The target was the parkin coregulated gene protein homolog from Centruroides, or possibly one domain of it.

Target sequence: MNTSEFSPPMPRFRQRYCSGEIPVTLVRENFGWNLYWKVPIKDIDFGYYLPIFFEGLRETRKPFDLIANIGLHEMLDILEAQNSCHFLDEIIPHLINGLTSDNPNILLRSLMALQHLYDVTQLFLHPYLNRILPALNEIKEKFRDCTDPERIKIVVLVSETIAILAQEYL

The starting design was a 79-residue minibinder: MKKLSEEEKKERRILRKMLRKLYTKFSDDGDEGLKKSFKEEIKEDPELQKLIKKFYNNQSLMLAYVFFKKIKILFKRKK

Structure prediction before any mutation:
């Protein structure tokens, strides 16, 4: 079982964004949000930025939560097309910190990030399942009896995530 | 537990990608904004529309359906 006895440090995404270190701008479209990348996304240093964006899963304040979440998925889209990701050791700790959060919005974002990461890495994620699966089971137990509509979304999403991972594990 | 075919896995990945996009980029617009954005995203994609209808009452889509059940008319109407 993965332990979460120590509180993780506060995410640094907001500070890095405000200092100009992160090369994106949030753009409002007629419906929804998008990102403008000041450097073509294919040219950014994924080894440097992807862990920063995964740390951003725990941002709770707009617009930093939106920017981190949208950017995370856009980078994973690029890696999915390349069929590789070499940064799992740097990413997984931040993902686990998100999956062990008490904040429902952080949990939803972390579960969707895990599903996307699985789509990118597939069998390469296997060595980390001994930490990931216990975190998912704890979410499922914590929210099992909830009747709140938002918390029911978490139960459904975590159950789907476990099923996706179990399919390949069997 | 039953194995999914490679085609079924591909179809489920396509649906997960669509649901992620709706959540990450459009959920901030409320339920009506999300519904409009979903319709616009699938409007020009008849293959995606067919896939959504194929899995609407399928147990494999139940988790995604429950997640977006406030937008239930999206699965019963083409627009």
């Amino acid at each position: 079982m993965n332990t979460s006895e120590f509180s993780p440090p506060m995410p640094r995404f907001r500070q890095r964004y405000c200092s100009g270190e992160i090369p994106v701008t949030l753009v409002r479209e007629n419906f929804g949000w998008n990102l403008y990348w000041k450097v073509p996304i294919k040219d950014i240093d994924f080894g440097y930025y992807l862990p920063i964006f995964f740390e951003g899963l725990r941002e709770t304040r707009k617009p930093f939560d939106l920017i981190a979440n949208i950017g995370l998925h856009e980078m994973l889209d690029i890696l999915e097309a390349q069929n590789s990701c070499h940064f799992l050791d740097e990413i997984i700790p931040h993902l686990i910190n998100g999956l062990t959060s008490d904040n429902p919005n952080i949990l939803l974002r972390s579960l969707m990030a895990l599903q996307h990461l699985y789509d990118v890495t597939q069998l390469f994620l296997h060595p980390y399942l001994n930490r990931i699966l216990p975190a998912l089971n704890e979410i499922k137990e914590k929210f099992r009896d909830c009747t709140d509509p938002e918390r029911i979304k978490i139960v459904v999403l975590v159950s789907e995530t476990i099923a996706i991972l179990a399919q390949e594990y069997l | 537990m039953k194995k999914l075919s490679e085609e079924e896995k591909k179809e489920r990945r396509i649906l997960r990608k669509m649901l992620r996009k709706l959540y990450t980029k459009f959920s901030d617009d409320g339920d009506e904004g999300l519904k409009k954005s979903f319709k616009e995203e699938i409007k020009e994609d008849p293959e995606l529309q067919k896939l959504i209808k194929k899995f609407y009452n399928n147990q494999s889509l139940m988790l995604a359906y429950v997640f977006f059940k406030k937008i239930k008319i999206l699965f019963k109407r083409k627009k």

The target's site was mostly helical, with a hydrophobic patch around L108, M112 and V156, acidic residues including D119 and E160, and an aromatic stretch from F31 to W33. The binder initially met it mainly through helix 1, with helix 4 on the patch. All structures and outcomes were computed rather than measured, each effect coming from a comparison of predicted interfaces.

Each step edited the baseline, meaning the best design so far.

## Step 1: R16K, F67I

Together, R16K and F67I ranked far lower than the start. R16 had paired with target D119, and F67 had rested against target M112 and K153. Both edits preserved side-chain character, yet the variant could not be placed reliably, leaving the cause unclear.

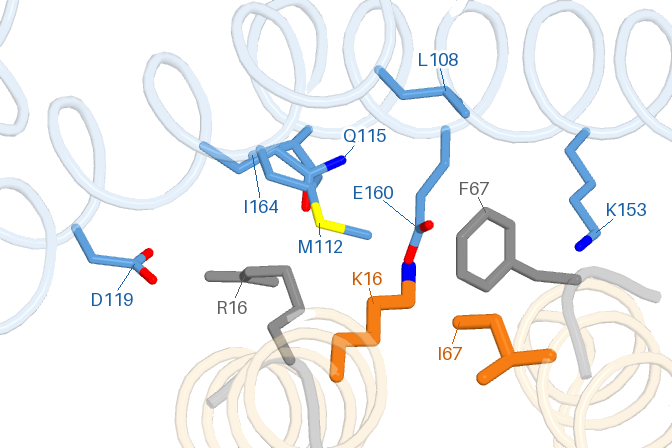
R16K and F67I overlaid on the earlier pose near target D119 and M112, with old side chains gray, new ones orange and target residues blue. Only one of the repeated predictions is pictured each time, with dashes for its possible hydrogen bonds; a bond that most other predictions lack is treated as absent in the text.

## Step 2: L63F, L74F

L63F with L74F was predicted to be advantageous, and both entered the baseline. On helix 4, L63 had touched target V156 and E160; F63 reached target M112, V156 and L157 and added a backbone hydrogen bond with E160, although binder F67 lost its contacts. Since F74 made no lasting contact, the larger ring's coverage of the patch at position 63 is the likelier explanation.

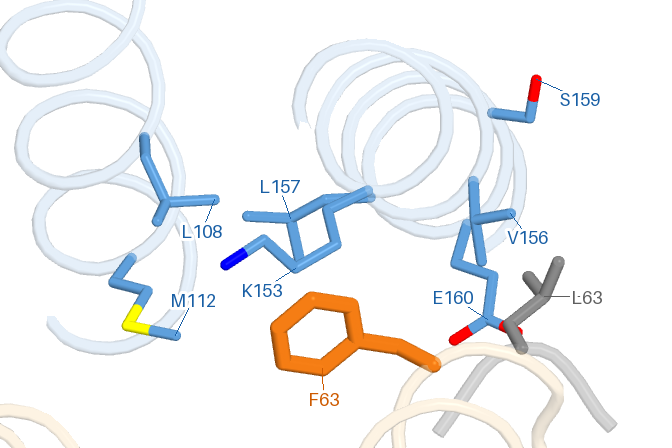
L63F beside target M112, V156, L157 and E160.

## Step 3: K17E, K25A

For K17E and K25A, the predicted effect was strongly negative. These helix 1 lysines had formed salt bridges with target E80 and E74, respectively. No dependable pose emerged, perhaps because reversing one charge and removing another suited this acidic surface poorly.

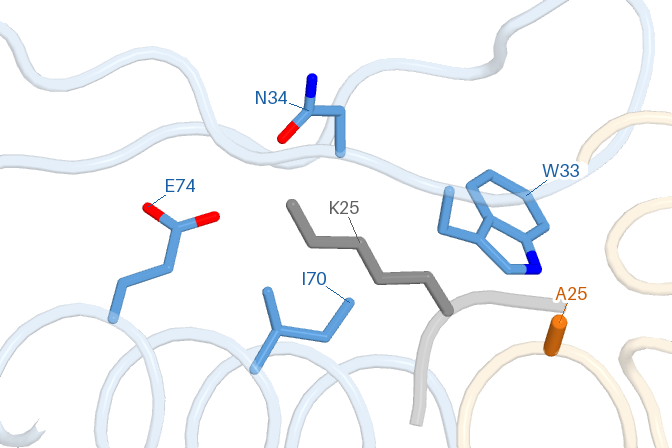
K25A overlaid on the earlier pose near target W33, I70 and E74.

## Step 4: R20D, D29E, M62N, F63M

Combining R20D, D29E, M62N and F63M was predicted to be severely damaging, and the placement became uncertain. Aspartate could not replace R20's salt bridge with target D119, and methionine lacked the ring that had covered the patch. Any of the edits could have contributed.

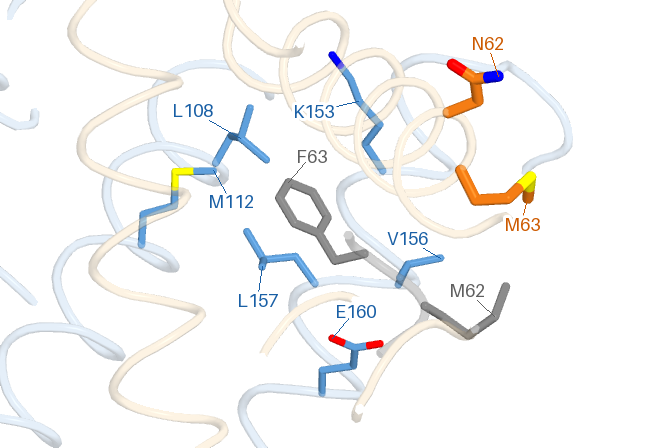
F63M and M62N overlaid on the earlier pose near target M112 and E160.

## Step 5: G33S, E40Y, L61R, F63V

The variant with G33S, E40Y, L61R and F63V ranked far lower. R61 lost the leucine's contact with target E160, and the short V63 no longer held the patch. The helix 2 positions, 33 and 40, had little or no contact either way, which implicates helix 4.

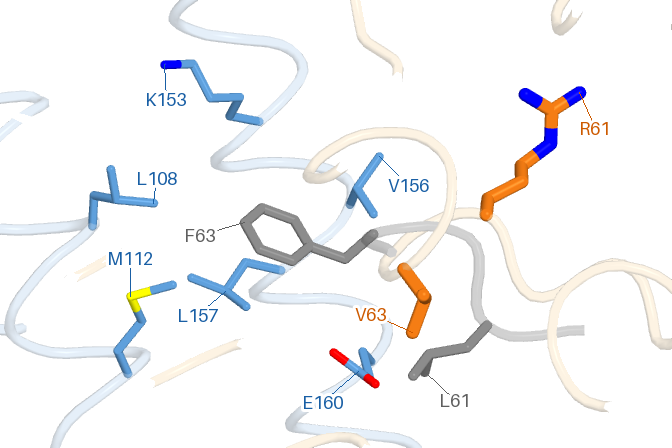
F63V and L61R near target V156, L157 and E160.

## Step 6: K9E, R20Y, K36L, F63Y

K9E, R20Y, K36L and F63Y had a negative predicted effect. In a shifted pose, Y20 lay against target H73 and H116 and hydrogen-bonded to D77, but the bridge to D119 was gone. Binder Y63 left the patch, possibly because a hydroxyl is costly to bury. E9 lost the bridge to target E168, while L36 still touched target F31.

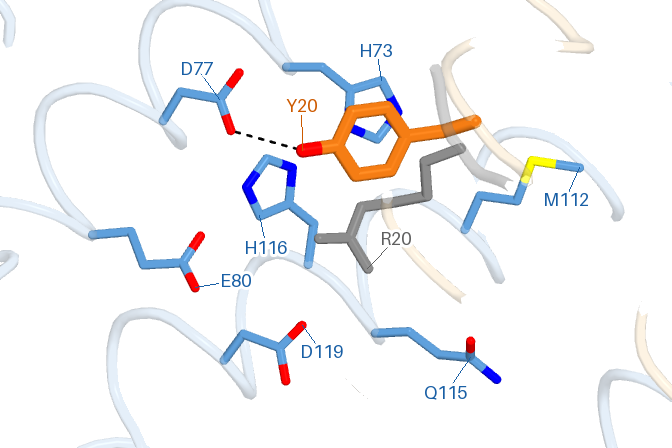
R20Y among target H73, D77, H116 and D119.

## Step 7: K9Q, R16K, F26Y, M62F

With K9Q, R16K, F26Y and M62F, the design ranked higher and became the baseline. M62 had offered only a backbone hydrogen bond to target E160. As the pose shifted, F62 kept that bond and settled against target M112, K153 and L157, while binder F63 retained only target M112.

K16 preserved the bridge to target D119 and hydrogen-bonded to Q115. Binder Y26 stayed on target F31 and G32, and binder Q9 disengaged. The added ring on the patch plausibly helped, though it was not tested alone.

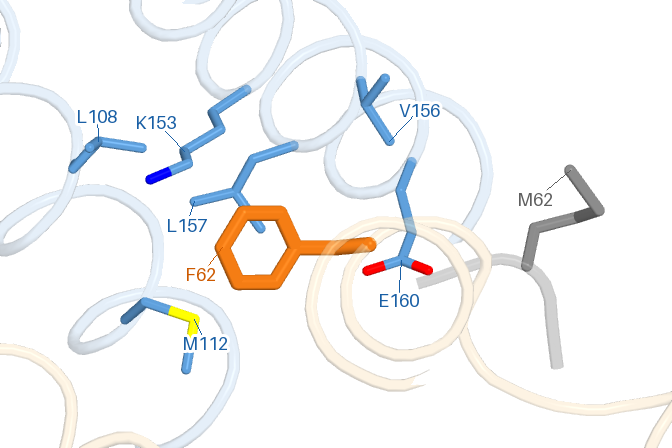
M62F near target M112, K153 and L157, with the old binder overlaid on the new pose.

## Step 8: K16R, F63A

K16R plus F63A was predicted to be highly damaging. R16 still paired with target D119, whereas A63 lost the contact with target M112. Cutting a ring back to a methyl group seems the likelier cause.

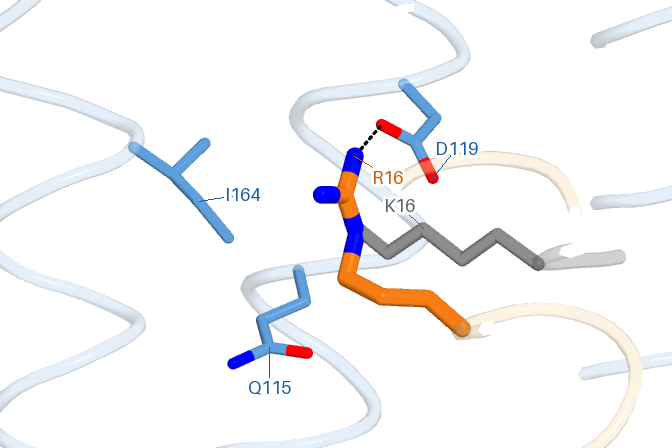
K16R beside target Q115, D119 and I164.

## Step 9: R20S, T24Y

R20S and T24Y ranked far below the baseline, with no trustworthy pose. R20 had spanned target M112, H116 and D119, a reach serine lacks. T24 had fitted against target I70, where tyrosine may have been too bulky.

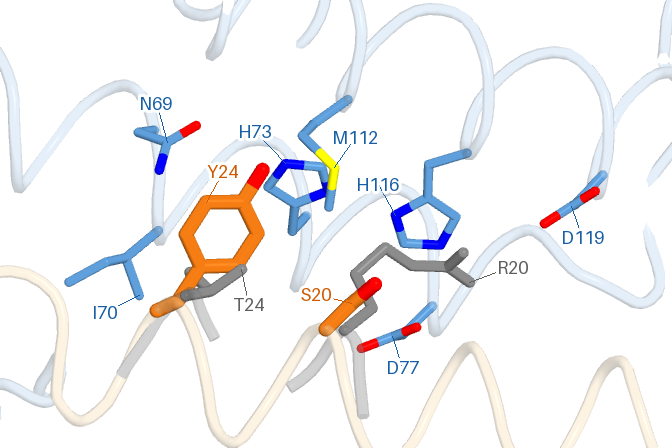
R20S and T24Y overlaid on the earlier pose near target I70, H116 and D119.

## Step 10: K16V, K17G, K25Q, Y65A

The predicted effect of K16V, K17G, K25Q and Y65A was negative. V16 lost target Q115 and D119, G17 lost target D77, and A65 lost target I152 and K153. Q25 kept the backbone bond with target W33 but exchanged a salt bridge to E29 for a hydrogen bond to N34. The cost may have been shared.

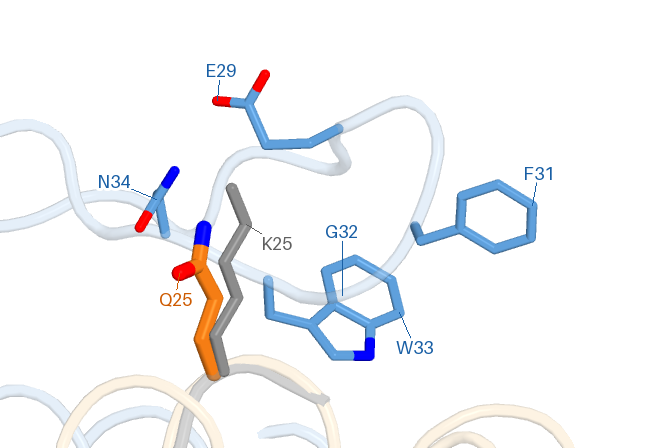
K25Q near target E29, W33 and N34.

## Step 11: K25H, D29Q, K36M, L61T

Introducing K25H, D29Q, K36M and L61T was predicted to be very damaging, leaving the pose unresolved. K25 and D29 had formed complementary charge pairs with target E29 and R28. Largely neutral replacements may have loosened this end of helix 1.

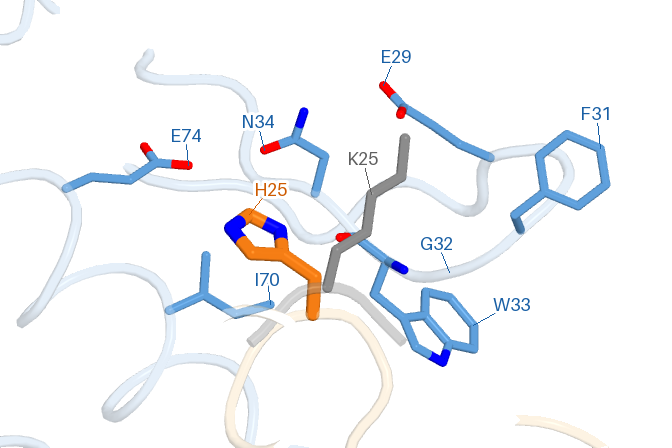
K25H near target E29, G32 and W33.

## Step 12: D28Y, F63A

D28Y paired with F63A ranked much lower. Y28 lay against target W33, K62 and L66 but gave up aspartate's hydrogen bond and salt bridge there. A63 again lost target M112, so either edit could be responsible.

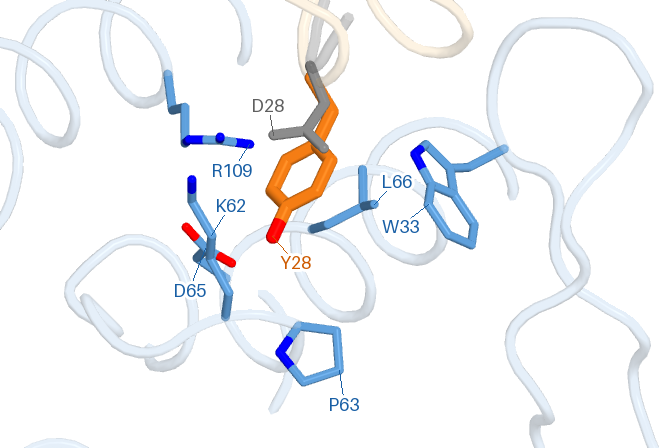
D28Y beside target W33, K62 and L66.

## Step 13: K21L, K25N

K21L and K25N had a large negative predicted effect, and no reliable placement was found. K21 had only grazed target D77, while K25 had engaged target E29, G32 and W33. That makes the shorter, uncharged N25 the stronger suspect.

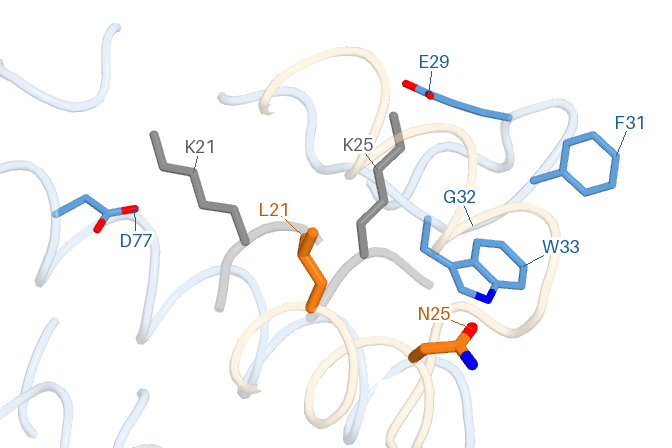
K25N and K21L overlaid on the earlier pose near target E29, W33 and D77.

## Step 14: K16R, L61G

After K16R and L61G, the design ranked lower. R16 kept target D119 but lost the hydrogen bond to Q115. G61 only brushed target V156 and E160, and binder S60 lost its bond to the latter. Flexible glycine may have unsettled the start of helix 4.

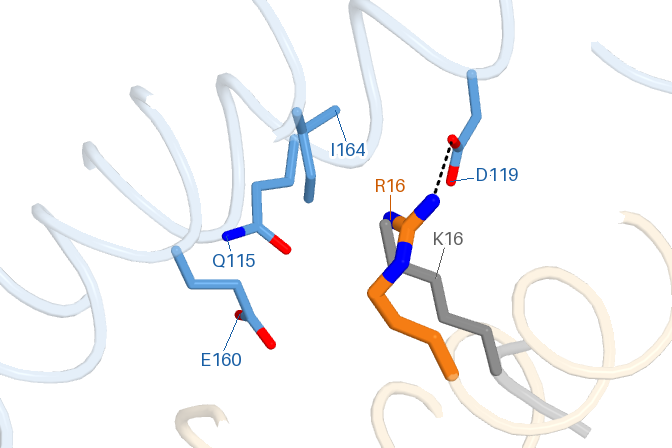
K16R near target Q115, D119 and E160.

## Step 15: K16E, D29E, S60N, L61K

K16E, D29E, S60N and L61K were predicted to be severely damaging together. Glutamate replaced a lysine that had paired with target D119, so repulsion is plausible. Without a credible pose, the contributions could not be separated.

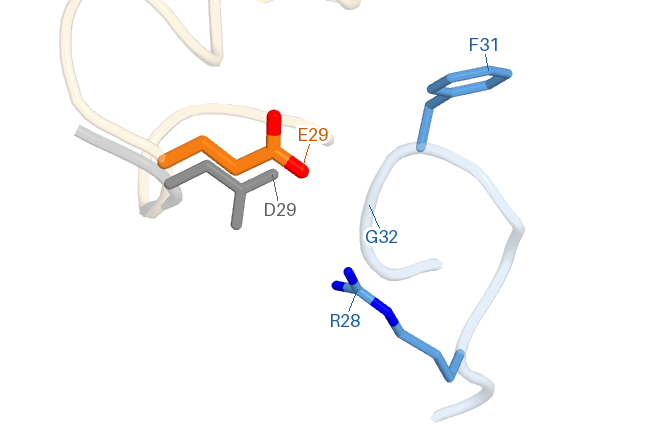
D29E near target R28, F31 and G32.

## Step 16: K17R, Y23W, S60E, F62Y

The set K17R, Y23W, S60E and F62Y ranked far lower. R17 gained a bridge to target E80, and W23 packed more extensively than tyrosine had, so extra contacts were no guarantee. E60 replaced a hydrogen bond to target E160 with a nearby like charge, and Y62 brought a hydroxyl to the hydrophobic patch. Either might have outweighed the gains.

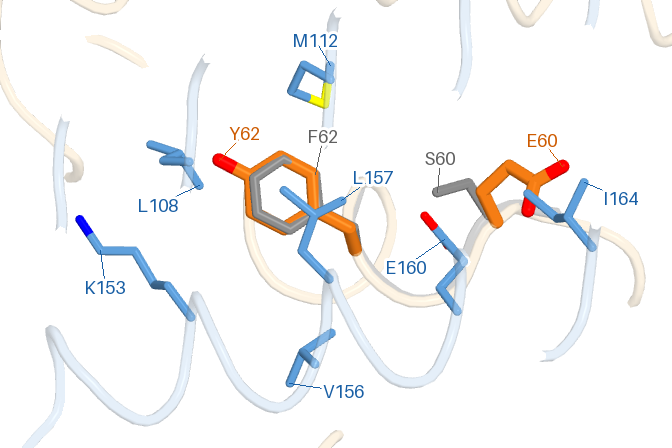
F62Y and S60E near target M112, L157 and E160.

## Step 17: R20N, S60R

For R20N with S60R, the predicted effect was sharply negative and the pose indeterminate. Asparagine lacked the charge that had paired R20 with target D119. Arginine at position 60 could complement target E160, but may have fitted poorly where a small serine had bonded.

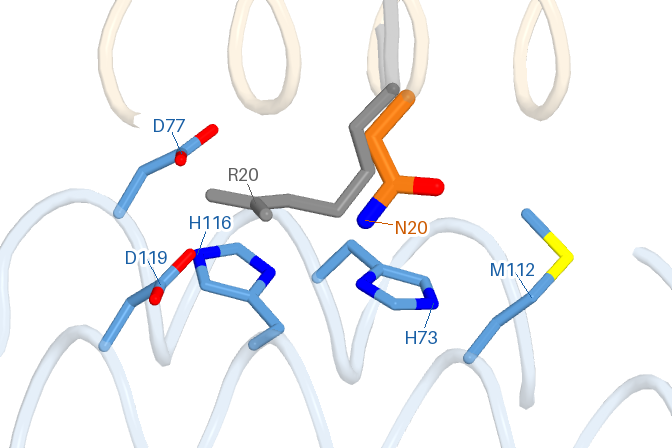
R20N near target M112, H116 and D119.

## Step 18: K21E, T24S, D31E, S60Y

K21E, T24S, D31E and S60Y together ranked much lower, without a convincing pose. Possible causes include a new acid near target D77, loss of threonine's methyl group beside target I70, and a bulky ring near target E160. The role of D31E, where aspartate had paired with target K153, remained unclear.

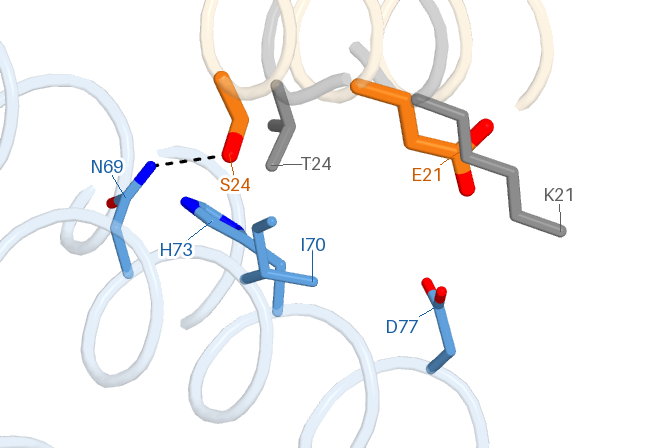
T24S and K21E overlaid near target I70 and D77.

## The resulting design

The best design was the baseline from step 7, carrying K9Q, R16K, F26Y, M62F, L63F and L74F. It ranked far higher than the start, and its interface was predicted with confidence.

Final sequence: MKKLSEEEQKERRILKKMLRKLYTKYSDDGDEGLKKSFKEEIKEDPELQKLIKKFYNNQSLFFAYVFFKKIKIFFKRKK

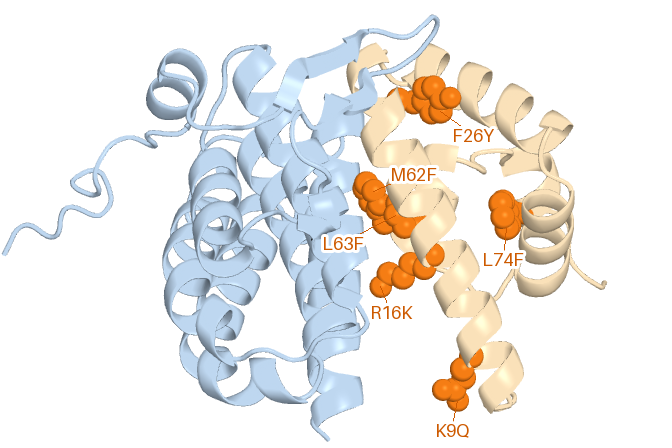
The final complex, with the target pale blue, the binder pale orange and side chains that differ from the start as orange spheres.

## What this target wants

The predictions favor phenylalanines at binder positions 62 and 63 over the patch around target M112, supported by binder Y65 and V66 against target K153. Just before those rings, they favor a small hydrogen-bonding S60 and L61 beside target E160.

Along helix 1, they favor matched charges: K16 and R20 facing target D119, K17 near target D77, and K25, D28 and D29 paired with target E29, K62 and R28, respectively. A compact T24 on target I70 and an aromatic at position 26 on target F31 complete this face.

They disfavor removing or reversing those charges, shrinking position 63, adding hydroxyls to the two phenylalanines, and placing acidic or bulky residues at position 60. Because edits always came in combination, each of these preferences remains an inference.